Designing a minibinder for an HD domain-containing protein

How does a small protein grip a surface crowded with lysine and arginine? Acidic side chains can pair with those charges, but water competes for every pairing, and the nonpolar patches between them need covering too. That is the problem at this site on an HD domain-containing protein from a Gemmatimonadota bacterium.

Target sequence: MTMPHRTAFLVFLQRPSNDRERTEVGRKAGMSELHPWVVGAARGALPGWAVTRKKRRAHMGRVSALLREWGEGRGDDPRDVERWAAVGYLHDVLRDADPDELRVASSVPLDHLPDEVVHGPAAADRLRQGGVADEPLLAAIAFHTLGSPDFDDIGKALYVADFLEPGRKLQPKWRARLRDEMPEGLNSVAQAVVGKRVQFMIKKGRPVPTETFGMWNILSKGRSWASASEL

Starting 84-residue binder: MDVKEAKEKFEKSLEKAEELKEEIEKYGDKEFSKEDQKTVYELGKKLMKLYDKFMKNPNEENYEDLLDEMEDISDTYEHFLKYP

Structure prediction before any mutation:
């Protein structure tokens, strides 16, 4: 049913670290302290291991600013707004690193991933090894290039912000229109963005990654065959 | 700064810019405005200008400008031709 290599990769990234973390999360609901790297990134400070050029950091800043704006626009508590801003600044923290060096350094298998994809999972791995236990934030970073059927709102928001940030050069009116629908339209905007990616892959005759198509399918549940015929 | 490496990076970026131009022209007004087509043309034109400037005077400032343009092309390319 699923592709074995992609499935194994997803399982490695989604494993909980231990039962104690689950107990801690329940005890600290709404009051959990954010990891210092997350706090720093929400404020524009990157970990010392970041490998980014100045132009890349500017992109990361625009993504972070959108995510903060959207989290505030939803009325999220300050902790979640900080998480959203941080994930925007962290998502590309290894984007300018040598992909082969990332593969060698990672504690998760990355050899099957294209050079253009590897930085997300590598950054999530590095954050986890440094003690970041925020699984939704880690998954958002790990899958920000391919998407995921398992994204919660932070993952969907990062995926959308990365695609729509105002520095993107093509289709600026289409991107601006979708930004204007945020944050209330998160699911429909995420569907539009992943749908555009799927459409282009199909037009190119290329395989659509399981993660990408899974995200499209999850976001499209209300448009089943029966739903379409009901008009 | 390695001039041979810079030439190899430039050639890869030029291929990406040419592929972008080809794909956008293929889809025309169905997907992409005339402004989008101009944007891709200008990306390639600016890449060639910055490469020529770097090759005439290979200093750090000119190299950084070339790298910035190659990054713009790569980011644009990845949004439309990202790889599984």

All structures and binding outcomes here are computed, not measured. Each trial makes several swaps in the working design, the best binder so far, so no single swap can be assigned the result.

Problem: Does the E31A, F32Y, D36E variant outperform the starting design?

Solution: No, it is predicted to underperform. Alanine at loop position 31 loses salt bridges to target K196 and K203 and a backbone hydrogen bond to Q171. The binder shifts, although Y32 and E36 still contact target Q171.

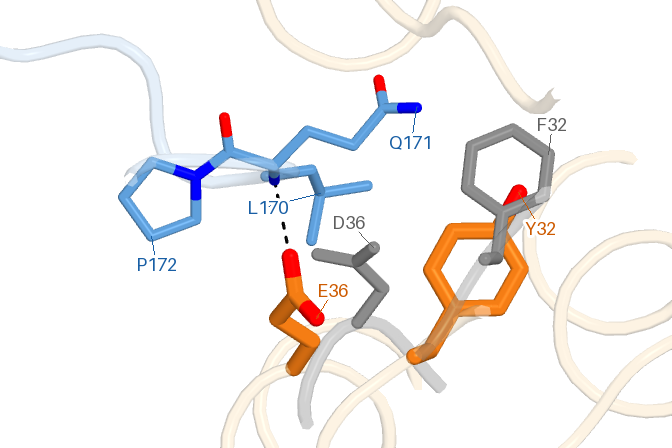
D36E and F32Y near target L170, Q171 and P172, with old side chains gray, new ones orange and target residues blue. Each close-up shows one of several predicted models, with close polar atoms joined by dashes; a bond that most other predictions lack is treated as absent in the text.

Problem: Do Y27M, D72E and H79D improve affinity?

Solution: Yes, predicted affinity improves, and this becomes the working design. On helix 3, D79 replaces histidine's hydrogen bond to target R168 with salt bridges to R168 and R175, plausibly a better charge match. M27 still rests against target F200 and K203, while E72 keeps the bridge to target K55 but loses the one to K169.

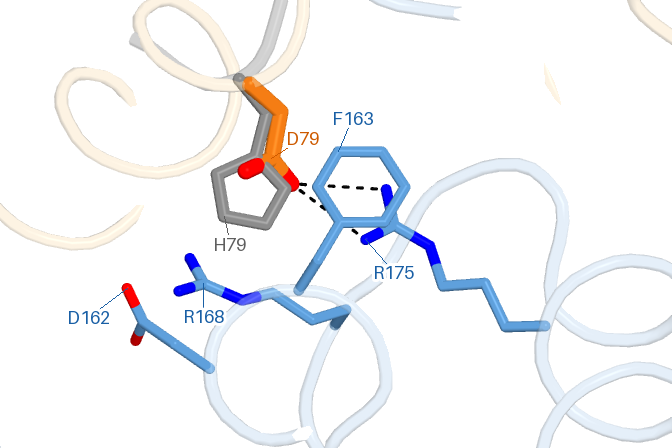
H79D beside target F163, R168 and R175.

Problem: What is the binding outcome of E31D, D36F and F80Y?

Solution: Predicted binding is severely impaired. On helix 2, F36 cannot make aspartate's hydrogen bond to the target's Q171 backbone, and in the loop D31 loses its salt bridges. The binder moves, with Y80 leaving target L170 and Q171 to bond with K204.

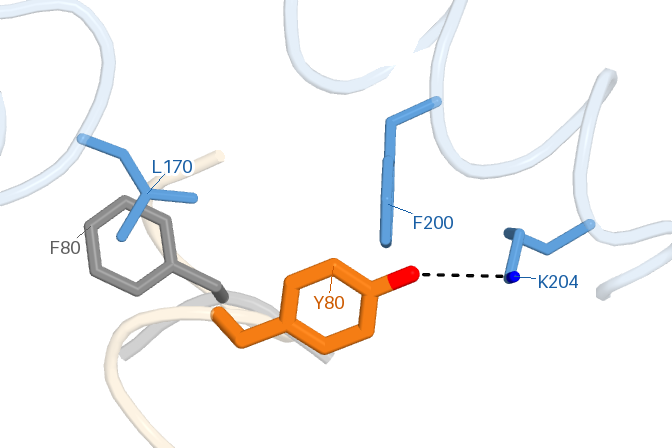
F80Y near target L170, F200 and K204, with the old binder laid onto the new pose.

Problem: Does the D36M, V40W, E72Q variant outperform the working design?

Solution: No, it underperforms badly in the model. Both helix 2 positions, 36 and 40, let go of target L170, and the bond from 36 to target Q171 disappears. Neutral Q72 also gives up the salt bridge to target K55.

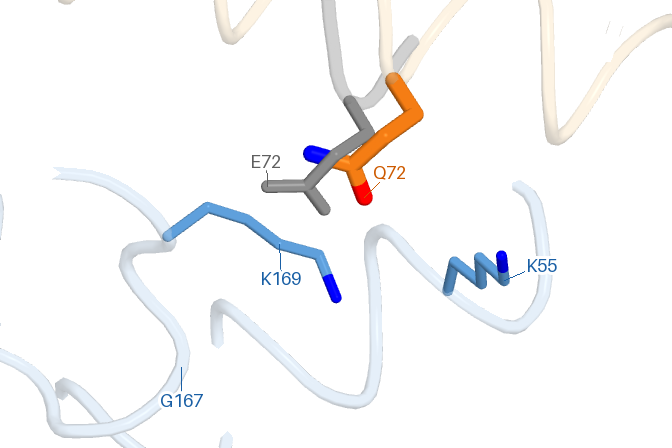
E72Q beside target K55 and K169.

Problem: Can L67N, D68Q and P84Y raise affinity?

Solution: No, predicted affinity drops sharply. Previously, L67 lay against target R53, D68 paired with that arginine's charge, and P84 touched target P207. The variant cannot be placed reliably, so its new contacts are unknown.

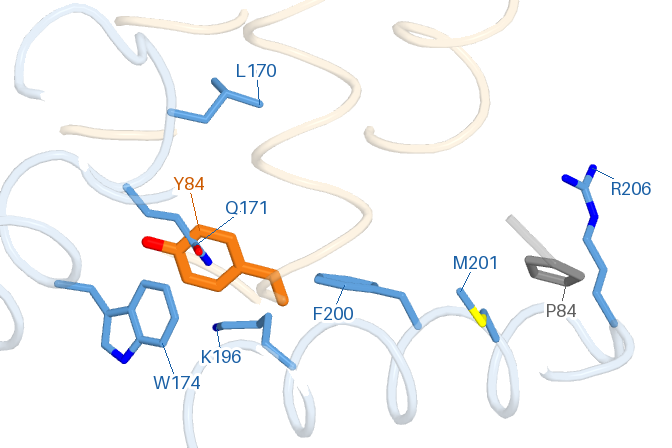
P84Y with target F200, M201 and R206, the variant laid onto the earlier design's pose.

Problem: How does binding respond to D68L, D75G and E78D?

Solution: Modelled binding is impaired. L68 and G75 lose salt bridges to target R53 and R56 respectively, while D78 keeps its bridge to target R95. Removing acids from helix 3 probably weakens its match to this basic patch, and glycine may loosen the helix.

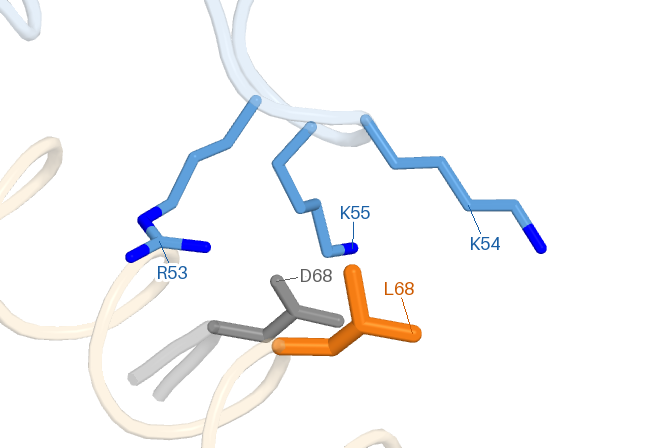
D68L beside target R53, K54 and K55.

Problem: Does the E31H, F80Y, P84E variant beat the working design?

Solution: No, they are predicted to perform alike. H31 loses its salt bridges but retains the backbone bond to target Q171. Y80 adds hydrogen bonds to target Q171 and R175, perhaps compensating, while terminal E84 only grazes the surface.

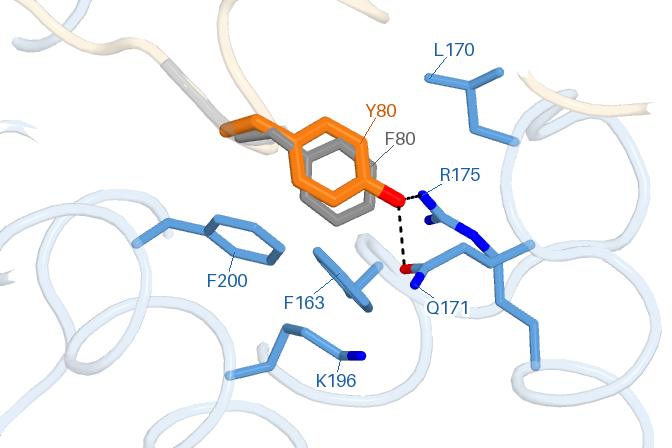
F80Y among target L170, Q171, R175 and F200.

Problem: Do E31Y, D79E and K82G improve affinity?

Solution: Yes, computed affinity improves, and all three swaps enter the working design. Y31 trades salt bridges for packing against target Q199, F200 and K203, a surface that may suit a broad ring. E79 keeps the bridges to target R168 and R175. In the tail, G82 loses a bridge to target E116, while neighbouring Y83 gains contact with target T145.

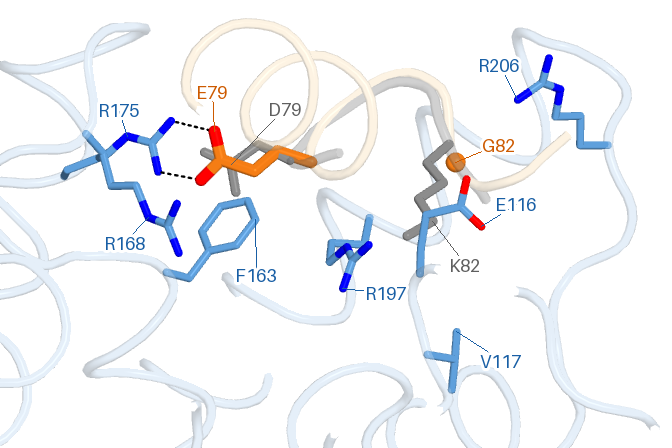
D79E and K82G with target E116, F163, R168 and R175.

Problem: What do Y31L, D36A and E71Q do to binding?

Solution: They greatly impair it in the prediction. L31 and A36 both lose their hydrogen bonds to target Q171, and the binder shifts. Q71 relieves a like-charge pairing with target D96, but its salt bridge to target R53 becomes a hydrogen bond.

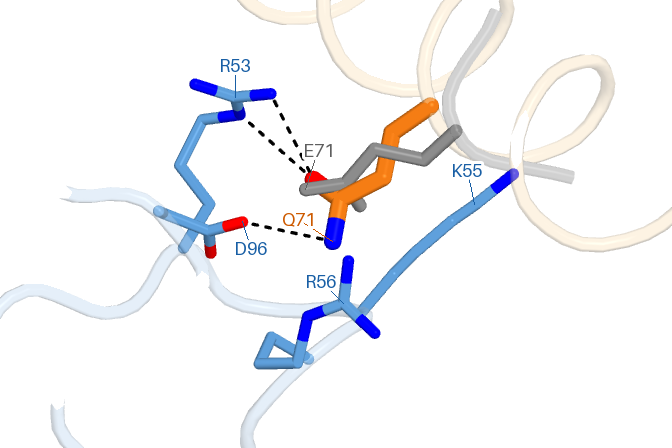
E71Q near target R53, R56 and D96.

Problem: Does the D68N, F80I, Y83F variant outperform the working design?

Solution: No, their modelled binding is similar. N68 hydrogen-bonds to target R53 in place of a salt bridge, and I80 still covers target L170 and F200. F83 loses the hydrogen bond to target R197 but keeps most of tyrosine's packing, which apparently suffices.

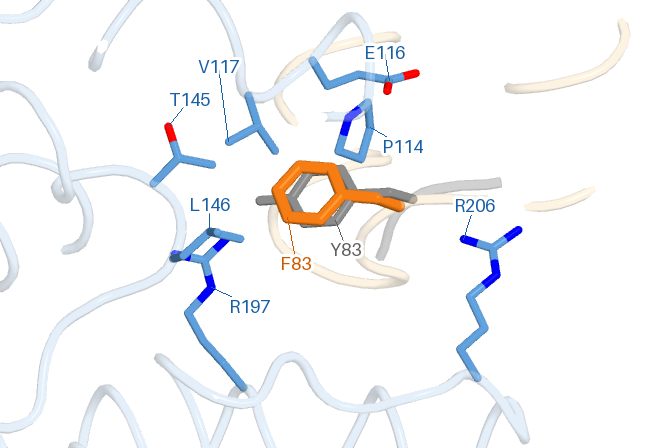
Y83F among target V117, T145, L146 and R197.

Problem: Does affinity rise with L67M, D68R and E71I?

Solution: No, predicted affinity falls steeply, and no dependable bound structure emerges. The swaps remove two acids that paired with target R53 and put a positive charge in their neighbourhood, so repulsion is a reasonable guess.

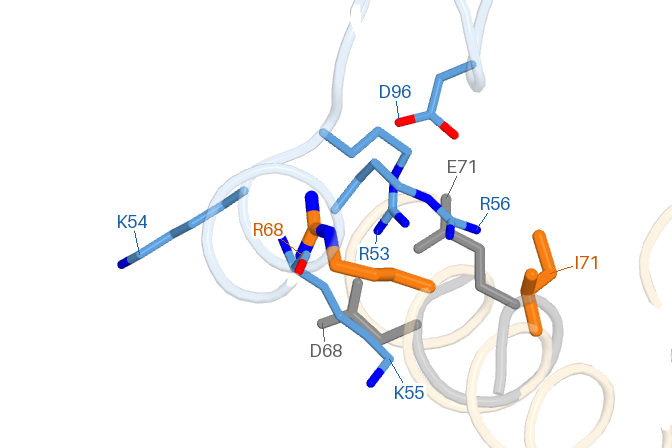
E71I and D68R near target R53, K55 and R56, the variant laid onto the earlier design's pose.

Problem: What is the binding outcome of E71I, F80H and L81M?

Solution: Computed binding is impaired. I71 cannot form the salt bridge to target R53, and the more polar H80 only brushes target L170 and F200. M81 exchanges packing against target K204 for a backbone bond to R206.

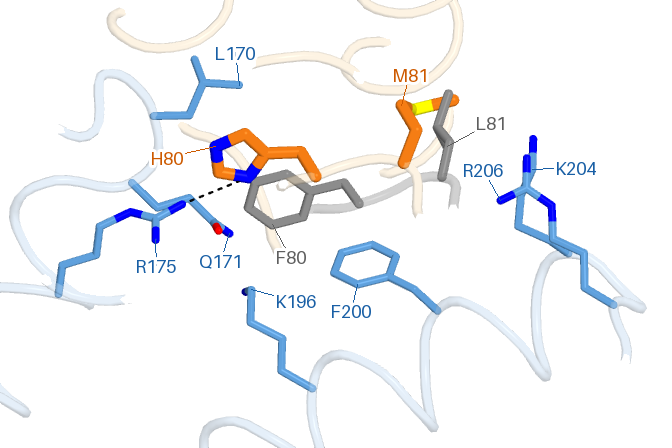
F80H and L81M near target L170, F200, K204 and R206.

Problem: Does the E23K, E72Q, F80Y variant beat the working design?

Solution: No, it is predicted to bind far less well. Reversing the charge at 23, on helix 1, removes a salt bridge to target K204, and Q72 loses another to target K55. The binder repositions, leaving Y80 against target L170 alone.

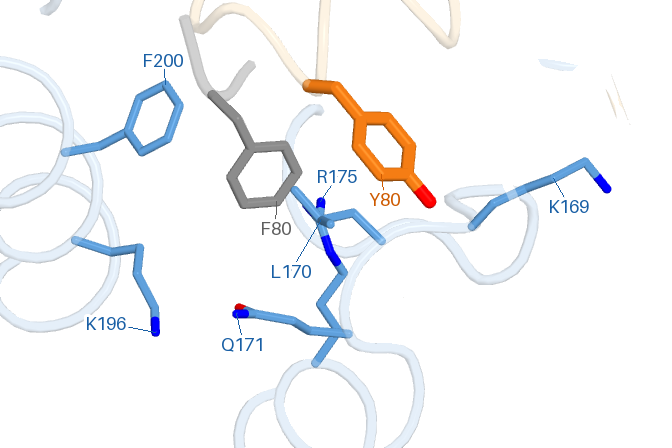
F80Y with target L170, Q171 and F200.

Problem: Do Y31D, E79Q and F80V improve affinity?

Solution: No, predicted affinity holds steady. D31 keeps the backbone bond to target Q171 and bridges to K203, while Q79 replaces its salt bridges with a hydrogen bond to target R175. Small V80 hardly reaches target L170 and F200. The contacts do not fully explain why these losses cost so little.

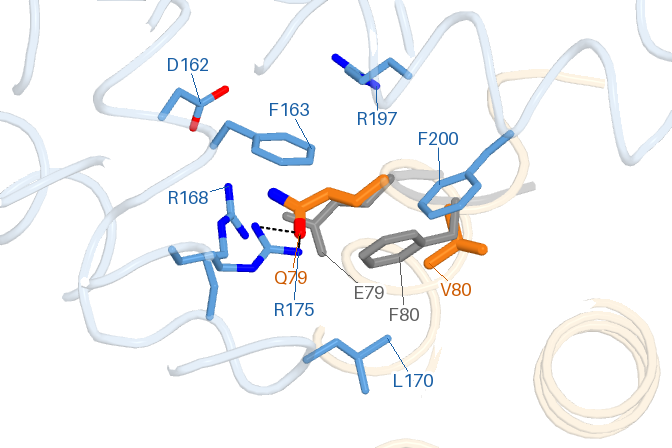
E79Q and F80V near target R168, L170, R175 and F200.

Problem: How does binding respond to F32V, D36Q and E78N?

Solution: It is heavily impaired in the model. V32 loses the loop's aromatic contact with target Q171 and F200, and Q36 no longer bonds to the target's Q171 backbone. Uncharged N78 forfeits the salt bridge to target R95.

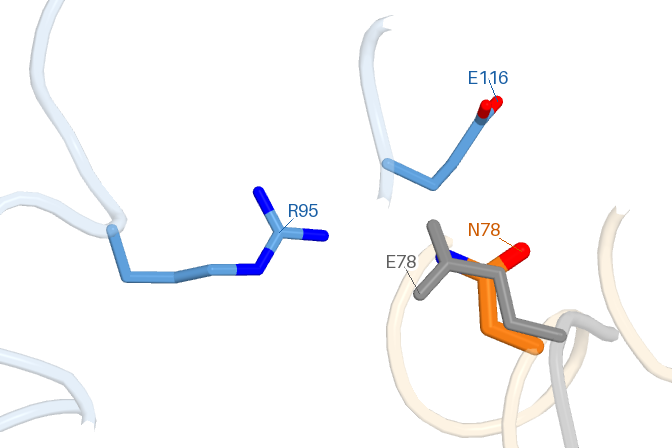
E78N beside target R95 and E116.

Problem: Does the K16Q, T39I, L67G variant outperform the working design?

Solution: No, it is expected to underperform. G67 has no side chain to lay against target R53, and I39 moves from target L170 to K169 and P172 as the binder shifts. Binder position 16 had little contact to lose.

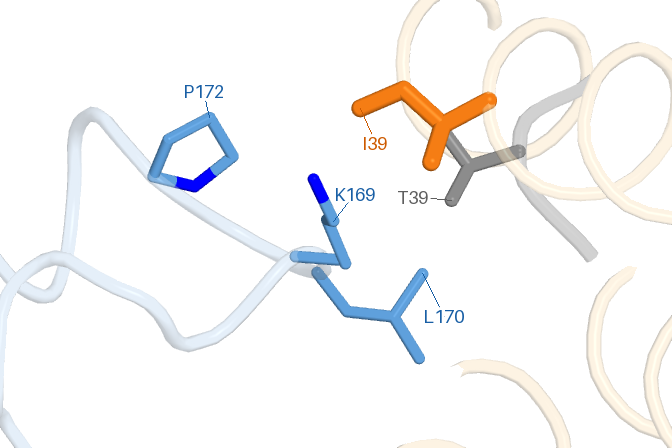
T39I beside target K169, L170 and P172.

Problem: Can F32L, T39F and L81Q raise affinity?

Solution: No, computed affinity drops. L32 keeps contact with target Q171 but loses F200, and Q81 leaves target K204 to hydrogen-bond with R206. F39 adds contact with target K169, apparently too little to offset the lost packing.

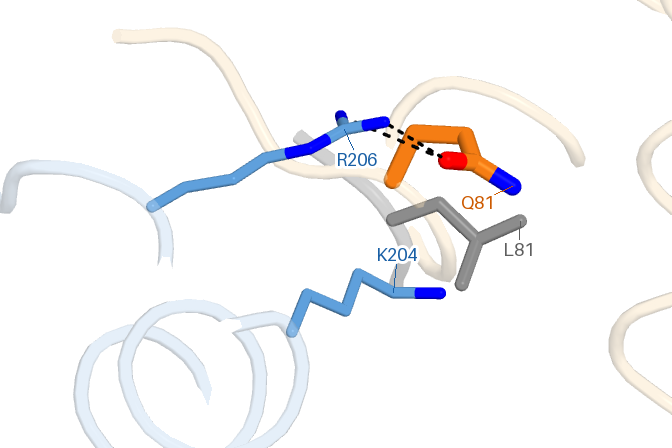
L81Q beside target K204 and R206.

Problem: What do E15K, E79D and Y83P do to binding?

Solution: Predicted binding is essentially unchanged. Binder position 15 makes no lasting contact either way, and D79 still bridges to target R168 and R175. P83 retains only target E116 among tyrosine's partners, suggesting that this tail packing is dispensable.

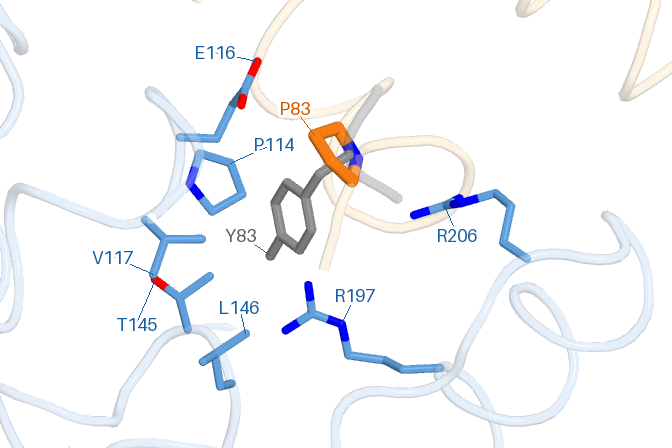
Y83P among target E116, T145, L146 and R197.

The best design overall comes from trial 8. It carries Y27M, E31Y, D72E, H79E and K82G, and is predicted to bind better than the start, with a confidently modelled interface.

Final sequence: MDVKEAKEKFEKSLEKAEELKEEIEKMGDKYFSKEDQKTVYELGKKLMKLYDKFMKNPNEENYEDLLDEMEEISDTYEEFLGYP

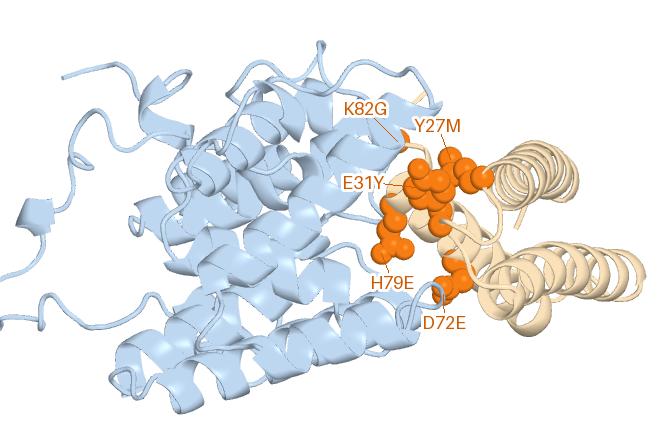
The final complex, with the target pale blue, the binder pale orange and side chains that differ from the start as orange spheres.

The predictions favor an acidic binder with well-placed nonpolar contacts. Binder D36 and F32 hold the target around L170, Q171 and F200, while L67, E71 and E72 meet target R53 and K55. Every trial replacing one of these residues fares worse, though always alongside other swaps. The same holds for binder T39 and L81. An acid at 79 suits target R168 and R175, although glutamine is tolerated, as is asparagine at 68.

There is more freedom at binder position 31, where tyrosine, glutamate, histidine and aspartate all serve when the backbone bond to target Q171 survives. Position 80 can accept smaller nonpolar residues, and the tail is forgiving. The predictions argue against replacing D36, putting glycine into the contact face of helix 3, or turning acids that face the target's lysines and arginines into greasy or positive side chains.